Side-chain requirements for a nanobody against a holo-[acyl-carrier-protein] synthase

The nanobody covers a mostly helical surface near the N-terminus of holo-[acyl-carrier-protein] synthase from Betaproteobacteria. This surface combines neighboring tryptophans, a patch of leucine and phenylalanine, charged residues of both signs and short loops between the helices. All structures and binding changes described here come from computational prediction, and none has been measured.

Target sequence: MIVGIGVDVIAVARIERVWWRSGQRFARHILSDEELAQFLGQNNPARWLAKRWAAKEAFAKAVGTGMRAPLKWHAITVGHDAHGRPVLGFSPMVRAWLHRRGVAECHLSITDERELACAFVVLEAGEEPVHVA

Starting nanobody sequence: QVQLQESGGGLVQPGGSLTLSCAASGYTDDLDIMGWFRQAPGKENEGVAAILLDDGYTTYADSVKGRFTISRDNAKDTVYLRMNSLKPEDTAIYYCASMYMHEEYFKARQYWGQGTQVTVSS

Structure prediction before any mutation:
């Protein structure tokens, strides 16, 4: 059962402007430690950051709480599976929090054009009963 | 304009330790990030550790957290990777990398070393 959907679109130029003002502090704020370790190798860092921004914002919209505790930008990781597909990862605290909210699976799709990044998130409940109250 | 030279690779037994060095030369004043990548045969290049040169913040891939430590010597433009508790899966060519970002245009320039082989074998 789908329990949440979120989408976000962001202009790469907006990420570029934030980088000019904040530099490494912006990347450190948005990226998990795992992502920051990979960031150095990115040929197009603005596009790479924009995709992660869009993914995390889409996730926050799908959950419906926004980026409020326990959700923080750097507690969410955008990784890839063995087939190169983007996947969401979470800190242990956020993972436990999602479980308590009945979220069993998170699905992520990311696309980008020259000037835009777009991400789409779907949250699914498990086969376990969901409280109707 | 920036040249990176790695050293310290070699053959080590599982559980052992190595320290890699990366000396940067050329126009190094503008570098924003330095770090280490590795590539095992037939596998994708993987970020291992990075240090932000602005404030010294360090970050690690999950696969090496608690075992590897990145550090720097600003006076020598040198970055180190201390690797403890080495495992066979740590076998790879390790590359030093750096990134310079133009503040006005958000364009990255990356510099890579030639790599140093680390082999962890029984």
């Amino acid at each position: 059962m789908i329990v949440g959907i979120g989408v976000d679109v962001i202009a790469v130029a907006r990420i570029e402007r934030v980088w000019w003002r904040s530099g490494q502090r912006f990347a450190r704020h948005i990226l998990s430690d795992e992502e920051l370790a990979q960031f150095l190798g990115q040929n197009n860092p603005a596009r790479w950051l924009a995709k992660r921004w869009a993914a995390k914002e889409a996730f926050a919209k799908a959950v419906g709480t926004g980026m409020r505790a326990p959700l923080k930008w750097h507690a969410i990781t955008v990784g890839h599976d063995a087939h190169g597909r983007p996947v969401l990862g979470f800190s242990p605290m956020v993972r436990a929090w999602l479980h308590r909210r009945g979220v069993a699976e998170c699905h992520l799709s990311i696309t980008d054009e020259r000037e835009l990044a777009c991400a789409f998130v779907v949250l699914e409940a498990g086969e376990e009963p969901v409280h109707v109250a | 304009q920036v040249q990176l030279q790695e050293s310290g690779g070699g053959l080590v037994q599982p559980g052992g330790s190595l320290t890699l060095s990366c000396a940067a030369s050329g126009y190094t004043d503008d570098l924003d990030i330095m770090g280490w990548f590795r590539q095992a045969p037939g596998k994708e290049n993987e970020g291992v550790a990075a240090i932000l040169l602005d404030d010294g913040y360090t970050t690690y891939a999950d696969s090496v957290k608690g075992r590897f430590t990145i550090s720097r010597d600003n006076a020598k433009d040198t970055v180190y990777l201390r690797m403890n508790s080495l495992k066979p899966e740590d076998t790879a060519i390790y590359y030093c990398a750096s990134m310079y970002m133009h503040e006005e245009y958000f364009k990255a320039r990356q510099y890579w070393g030639q790599g140093t082989q680390v082999t962890v074998s029984s």

Residues are numbered sequentially along each chain, not by an antibody scheme. Each trial is made from the best design so far and compared with it.

The first trial introduces M101R in CDR3, where the methionine rests against the target's Trp19 and Pro45. The modelled interface improves, and the mutation is kept. Arg101 lies along target Trp20 and Gly23 and hydrogen-bonds to the backbone of Trp20 and Arg21. These residues end a helix, where carbonyl groups are often free to accept hydrogen bonds, so arginine probably benefits from carrying donors on a long side chain.

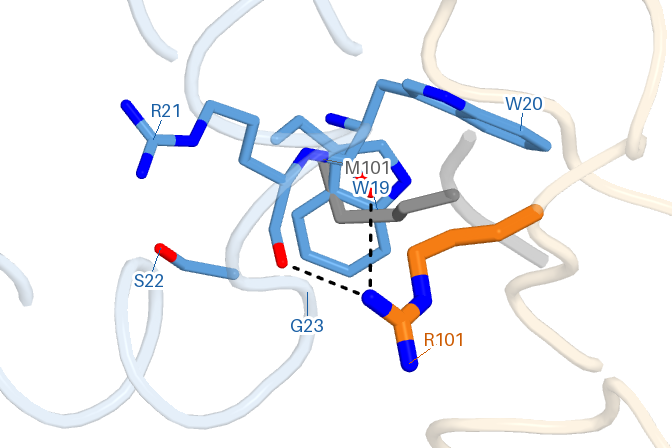
M101R beside target Trp19, Trp20, Arg21 and Gly23, with the old binder superimposed on the new pose, the old side chain gray, the new one orange and target residues blue. Dashes in these pictures mark polar contacts in a single prediction; the description keeps to bonds found in a majority of the models.

The second trial makes A108P, also in CDR3, at an alanine that touches target Trp19. Predicted binding is stronger, and the proline is carried forward. Its ring keeps the Trp19 contact and also reaches target Glu16, Pro45 and Ala46. It likely fills the space between two helices better than a methyl group does, and it may stiffen the loop as well.

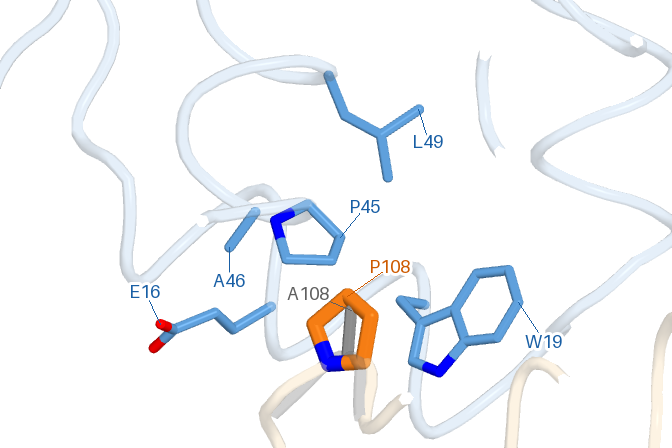
A108P among target Glu16, Trp19, Pro45 and Ala46.

The third trial tests Q110R. This CDR3 glutamine contacts target Leu40 and hydrogen-bonds to the backbone of Gly41 and Gln42. The prediction is essentially unchanged, so glutamine stays. The arginine bonds to the backbone of target Leu40 and Gln42 and also to Asn43, while binder Ala97 loses touch with Leu40. Gains and losses may roughly cancel.

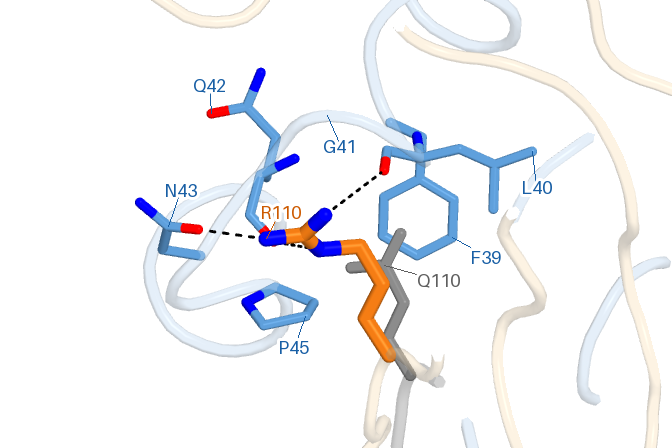
Q110R near target Leu40, Gly41, Gln42 and Asn43.

In the fourth trial, F106R replaces a CDR3 phenylalanine that lies against target Trp20. Predicted binding stays about level, and the mutation is not adopted. Arginine covers the same tryptophan. Its flat, charged tip can stack on an indole ring, which may let it substitute for phenylalanine.

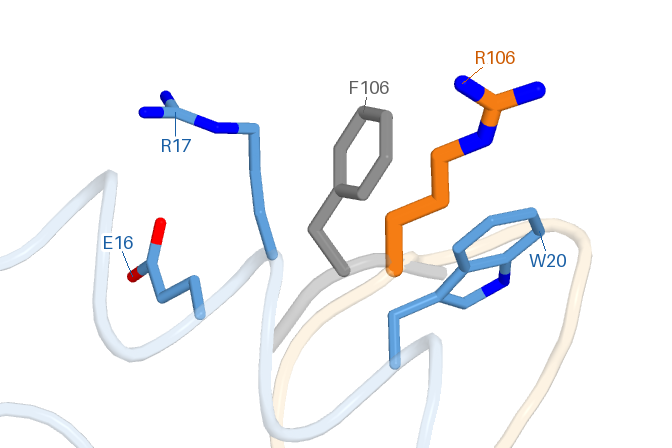
F106R next to target Glu16, Arg17 and Trp20.

The fifth trial moves to CDR2 with Y57G. The tyrosine rests on target Arg28 and Asp33 and hydrogen-bonds to the latter. The modelled interface deteriorates sharply, and tyrosine is retained. The variant cannot be placed reliably on the target, so its contacts are unknown. Glycine removes both ring and hydroxyl and makes the backbone more flexible, any of which could contribute.

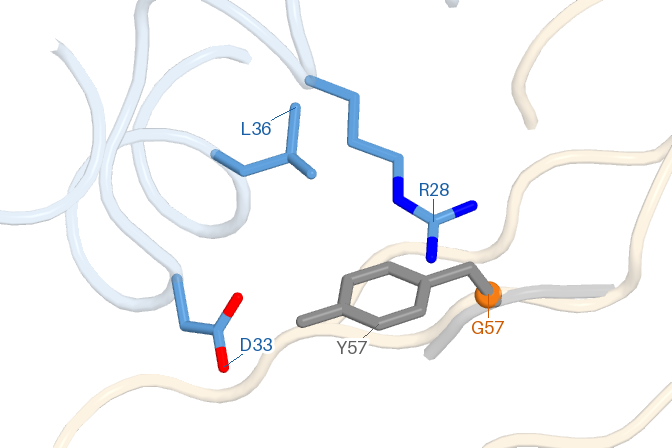
Y57G by target Arg28, Asp33 and Leu36, with the variant superimposed on the earlier design's pose.

The sixth trial, F106V, returns to the phenylalanine on target Trp20. The variant comes out behind in the prediction and is dropped. Valine only grazes the tryptophan, and binder Glu103 loses its backbone hydrogen bond to that residue. A short, branched side chain seems to lack the reach needed here, even though it is hydrophobic.

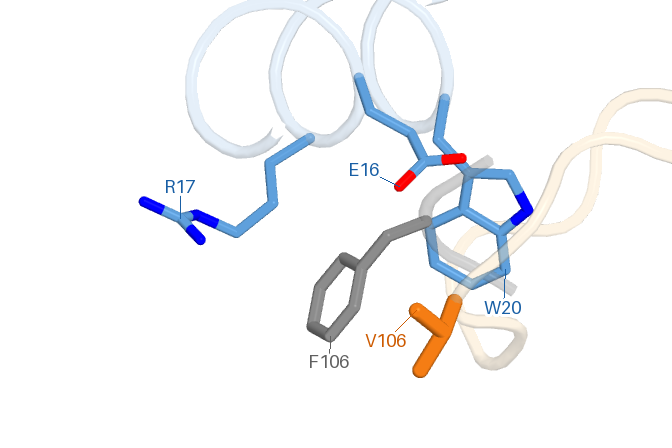
F106V next to target Glu16, Arg17 and Trp20.

The seventh trial applies D55R to the CDR2 aspartate that forms a salt bridge with target Arg28. Predicted binding is far weaker, and aspartate stays. The new arginine puts a positive charge near Arg28 and pairs with target Asp33 instead. The nanobody shifts, and its Asp32 gives up hydrogen bonds to target Gln24 while pairing with Arg28. The new salt bridges apparently cannot make up for the repulsion and the displaced pose.

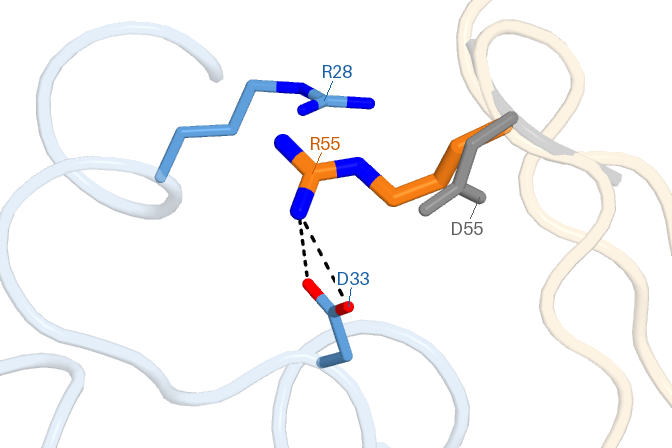
D55R with target Arg28 and Asp33, the old binder superimposed on the new pose.

The eighth trial combines F106R and Q110R, replacing the phenylalanine on target Trp20 and the glutamine beside target Leu40, Gly41 and Gln42. The modelled interaction gets stronger, and both mutations enter the best design so far. Arg106 rests on Trp20. Arg110 runs along Leu40, Gly41 and Gln42, hydrogen-bonding to the backbone of Leu40 and Gln42 and to Asn43. Neither mutation made a clear difference alone, so the gain belongs to the pair. The contacts resemble those of the single mutants and do not readily explain it.

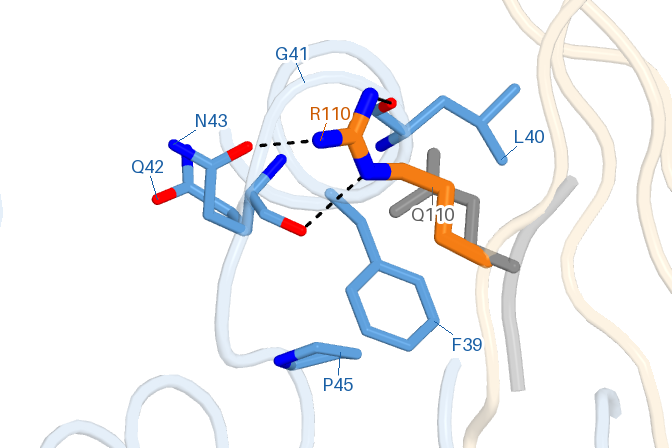
Q110R, one of the trial's two mutations, near target Leu40, Gly41, Gln42 and Asn43.

The ninth trial introduces G35R at a CDR1 glycine that only just reaches target Leu40. This is predicted to impair binding severely, and glycine is kept. No dependable arrangement of the complex emerges. Binder Ile33, Phe37, Ala97 and Met99 already surround Leu40, so there is probably little room for a long, charged side chain.

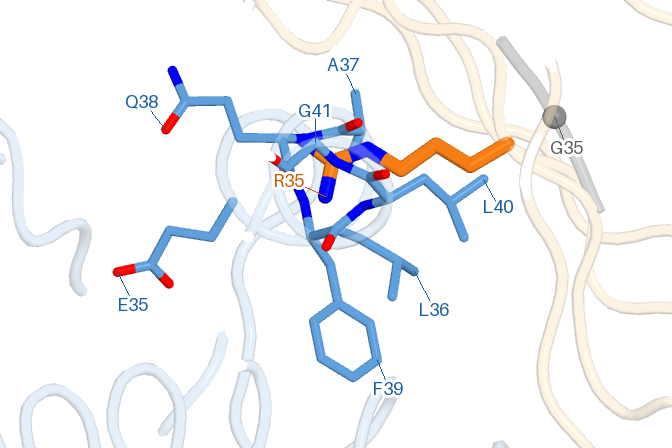
G35R by target Phe39, Leu40 and Gly41, with the variant superimposed on the earlier design's pose.

The tenth trial pairs D32Y with R110N. Asp32, in CDR1, touches target Trp19, Gly23 and Gln24 and is hydrogen-bonded to Gln24, while Arg110 follows the target from Leu40 to Asn43. The variant falls far behind in the prediction, and neither mutation is kept. Tyr32 has the same neighbors but no hydrogen bonds to Gln24. Asn110 preserves the backbone bonds to Leu40 and Gln42 but loses the packing and the bond to Asn43. Either change could be responsible, since neither is tested alone.

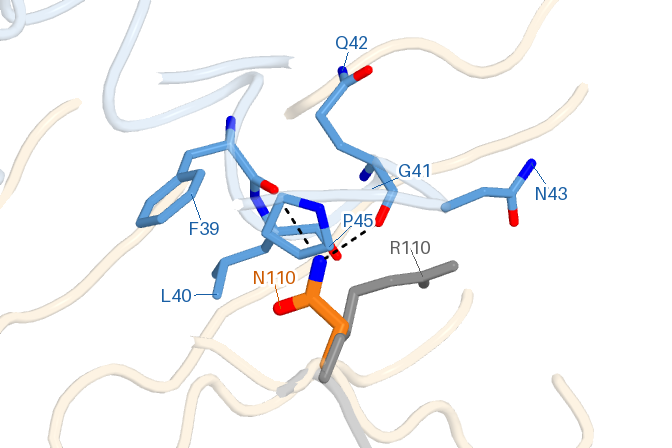
R110N, one of the trial's two mutations, near target Leu40, Gly41, Gln42 and Asn43.

In the eleventh trial, R101F replaces the arginine that contacts target Trp19, Trp20 and Gly23 and bonds to the backbone of Trp20 and Arg21. The modelled interaction gets weaker, so arginine remains. Phenylalanine still touches both tryptophans, but its ring cannot donate those hydrogen bonds. With methionine also trailing arginine, this suggests that the site rewards polar bonding beyond hydrophobic contact.

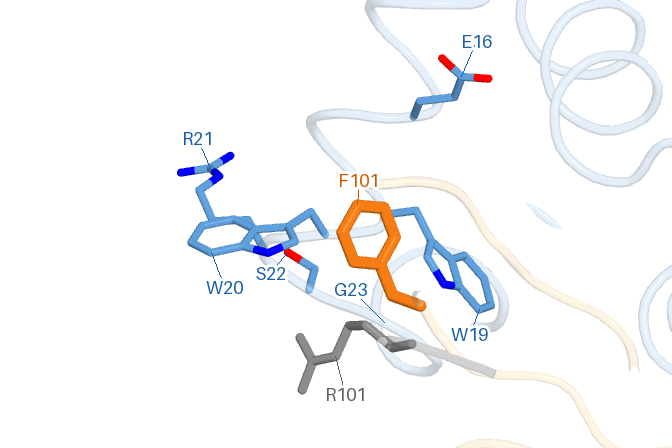
R101F beside target Trp19, Trp20, Arg21 and Gly23.

The twelfth trial makes L52F in CDR2, where leucine sits against target Gln24, Arg28 and Leu36. The modelled interface deteriorates greatly, and leucine is retained. Phenylalanine touches the same residues, but the backbone of binder Leu53 and Asp54 no longer hydrogen-bonds to Gln24. The larger ring may push the loop out of position.

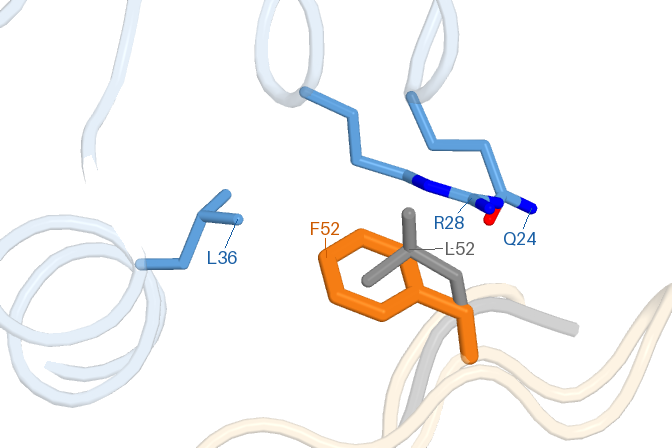
L52F among target Gln24, Arg28 and Leu36.

The thirteenth trial tests A97I at the base of CDR3, where alanine touches target Leu40. Predicted binding is weaker, and the mutation is set aside. Isoleucine also contacts Leu40, but binder Phe37 loses that residue and binder Ile33 loses target Phe39. Binder Arg106 also comes close to the positive charge of target Arg21. The added bulk seems to disturb a patch that is already filled.

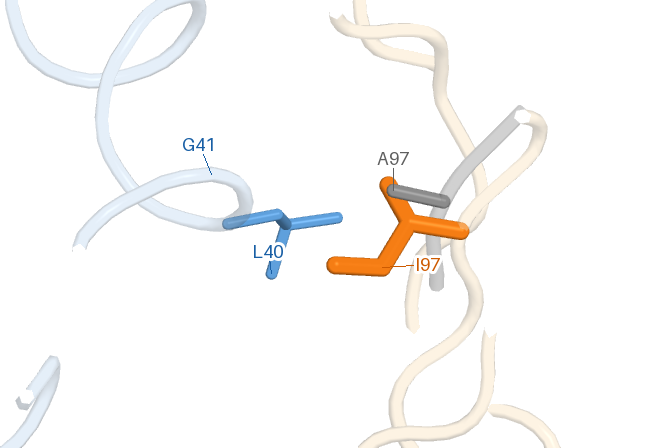
A97I next to target Leu40 and Gly41.

The fourteenth trial joins L52F and R101F, changing the leucine on target Gln24, Arg28 and Leu36 and the arginine bonded to the backbone of target Trp20 and Arg21. The pair is predicted to impair binding greatly and is discarded. Phe52 no longer reaches Leu36, Phe101 touches only Trp19, and binder Asp32 loses its hydrogen bonds to Gln24. A salt bridge between binder Lys65 and target Asp33 appears to offer little compensation. The result agrees with those of the separate mutations.

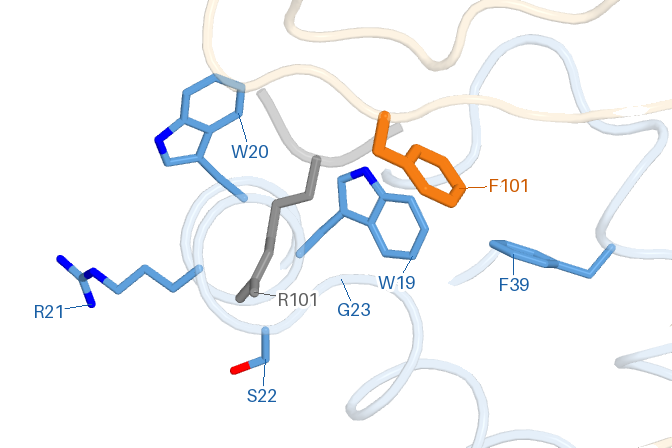
R101F, one of the trial's two mutations, beside target Trp19, Trp20, Arg21 and Gly23.

The fifteenth trial applies R106W to the arginine lying on target Trp20. The variant comes out behind in the prediction, so arginine stays. The new tryptophan also rests on Trp20, and binder Glu103 regains its backbone hydrogen bond there. The contacts do not account for the decline, but a larger ring brings no predicted advantage.

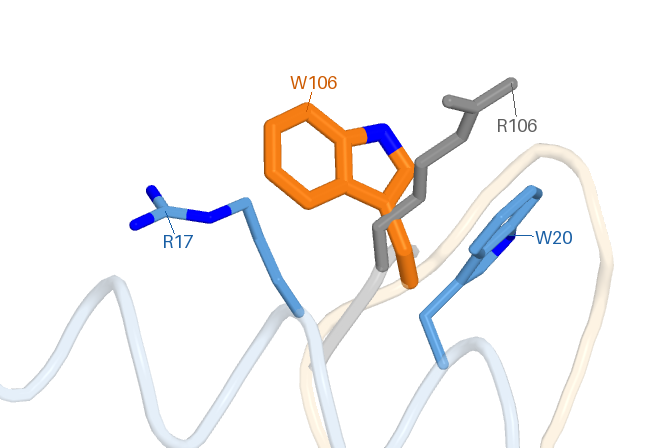
R106W next to target Arg17 and Trp20.

The best design overall comes from the eighth trial and carries M101R, F106R, A108P and Q110R, all in CDR3. Its predicted binding is far stronger than that of the starting nanobody, and its interface is modelled with confidence.

Final nanobody sequence: QVQLQESGGGLVQPGGSLTLSCAASGYTDDLDIMGWFRQAPGKENEGVAAILLDDGYTTYADSVKGRFTISRDNAKDTVYLRMNSLKPEDTAIYYCASMYRHEEYRKPRRYWGQGTQVTVSS

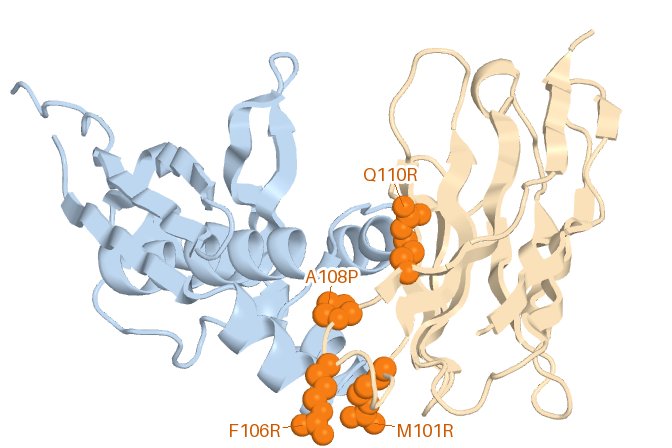
The whole final complex, with the target pale blue, the binder pale orange and the side chains that differ from the start shown as orange spheres.

Around the target's Trp19 and Trp20, the predictions favor a long hydrogen-bond donor at binder position 101 and a compact proline at 108. They also favor arginine at 106, against Trp20, together with arginine at 110, along the target's Leu40 to Asn43, although neither helps clearly alone. Near target Gln24, Arg28 and Asp33, they favor keeping the binder's Leu52, the negative charge of Asp55 and the ring and hydroxyl of Tyr57. Binder Asp32 is also bonded to Gln24, but its individual importance is unresolved. Around target Leu40, the predictions favor small binder residues, Gly35 and Ala97, within the existing hydrophobic cluster. The changes they disfavor are extra bulk at binder positions 35, 52 and 97, a positive charge at 55 facing Arg28, glycine at 57, phenylalanine at 101, and valine or tryptophan at 106.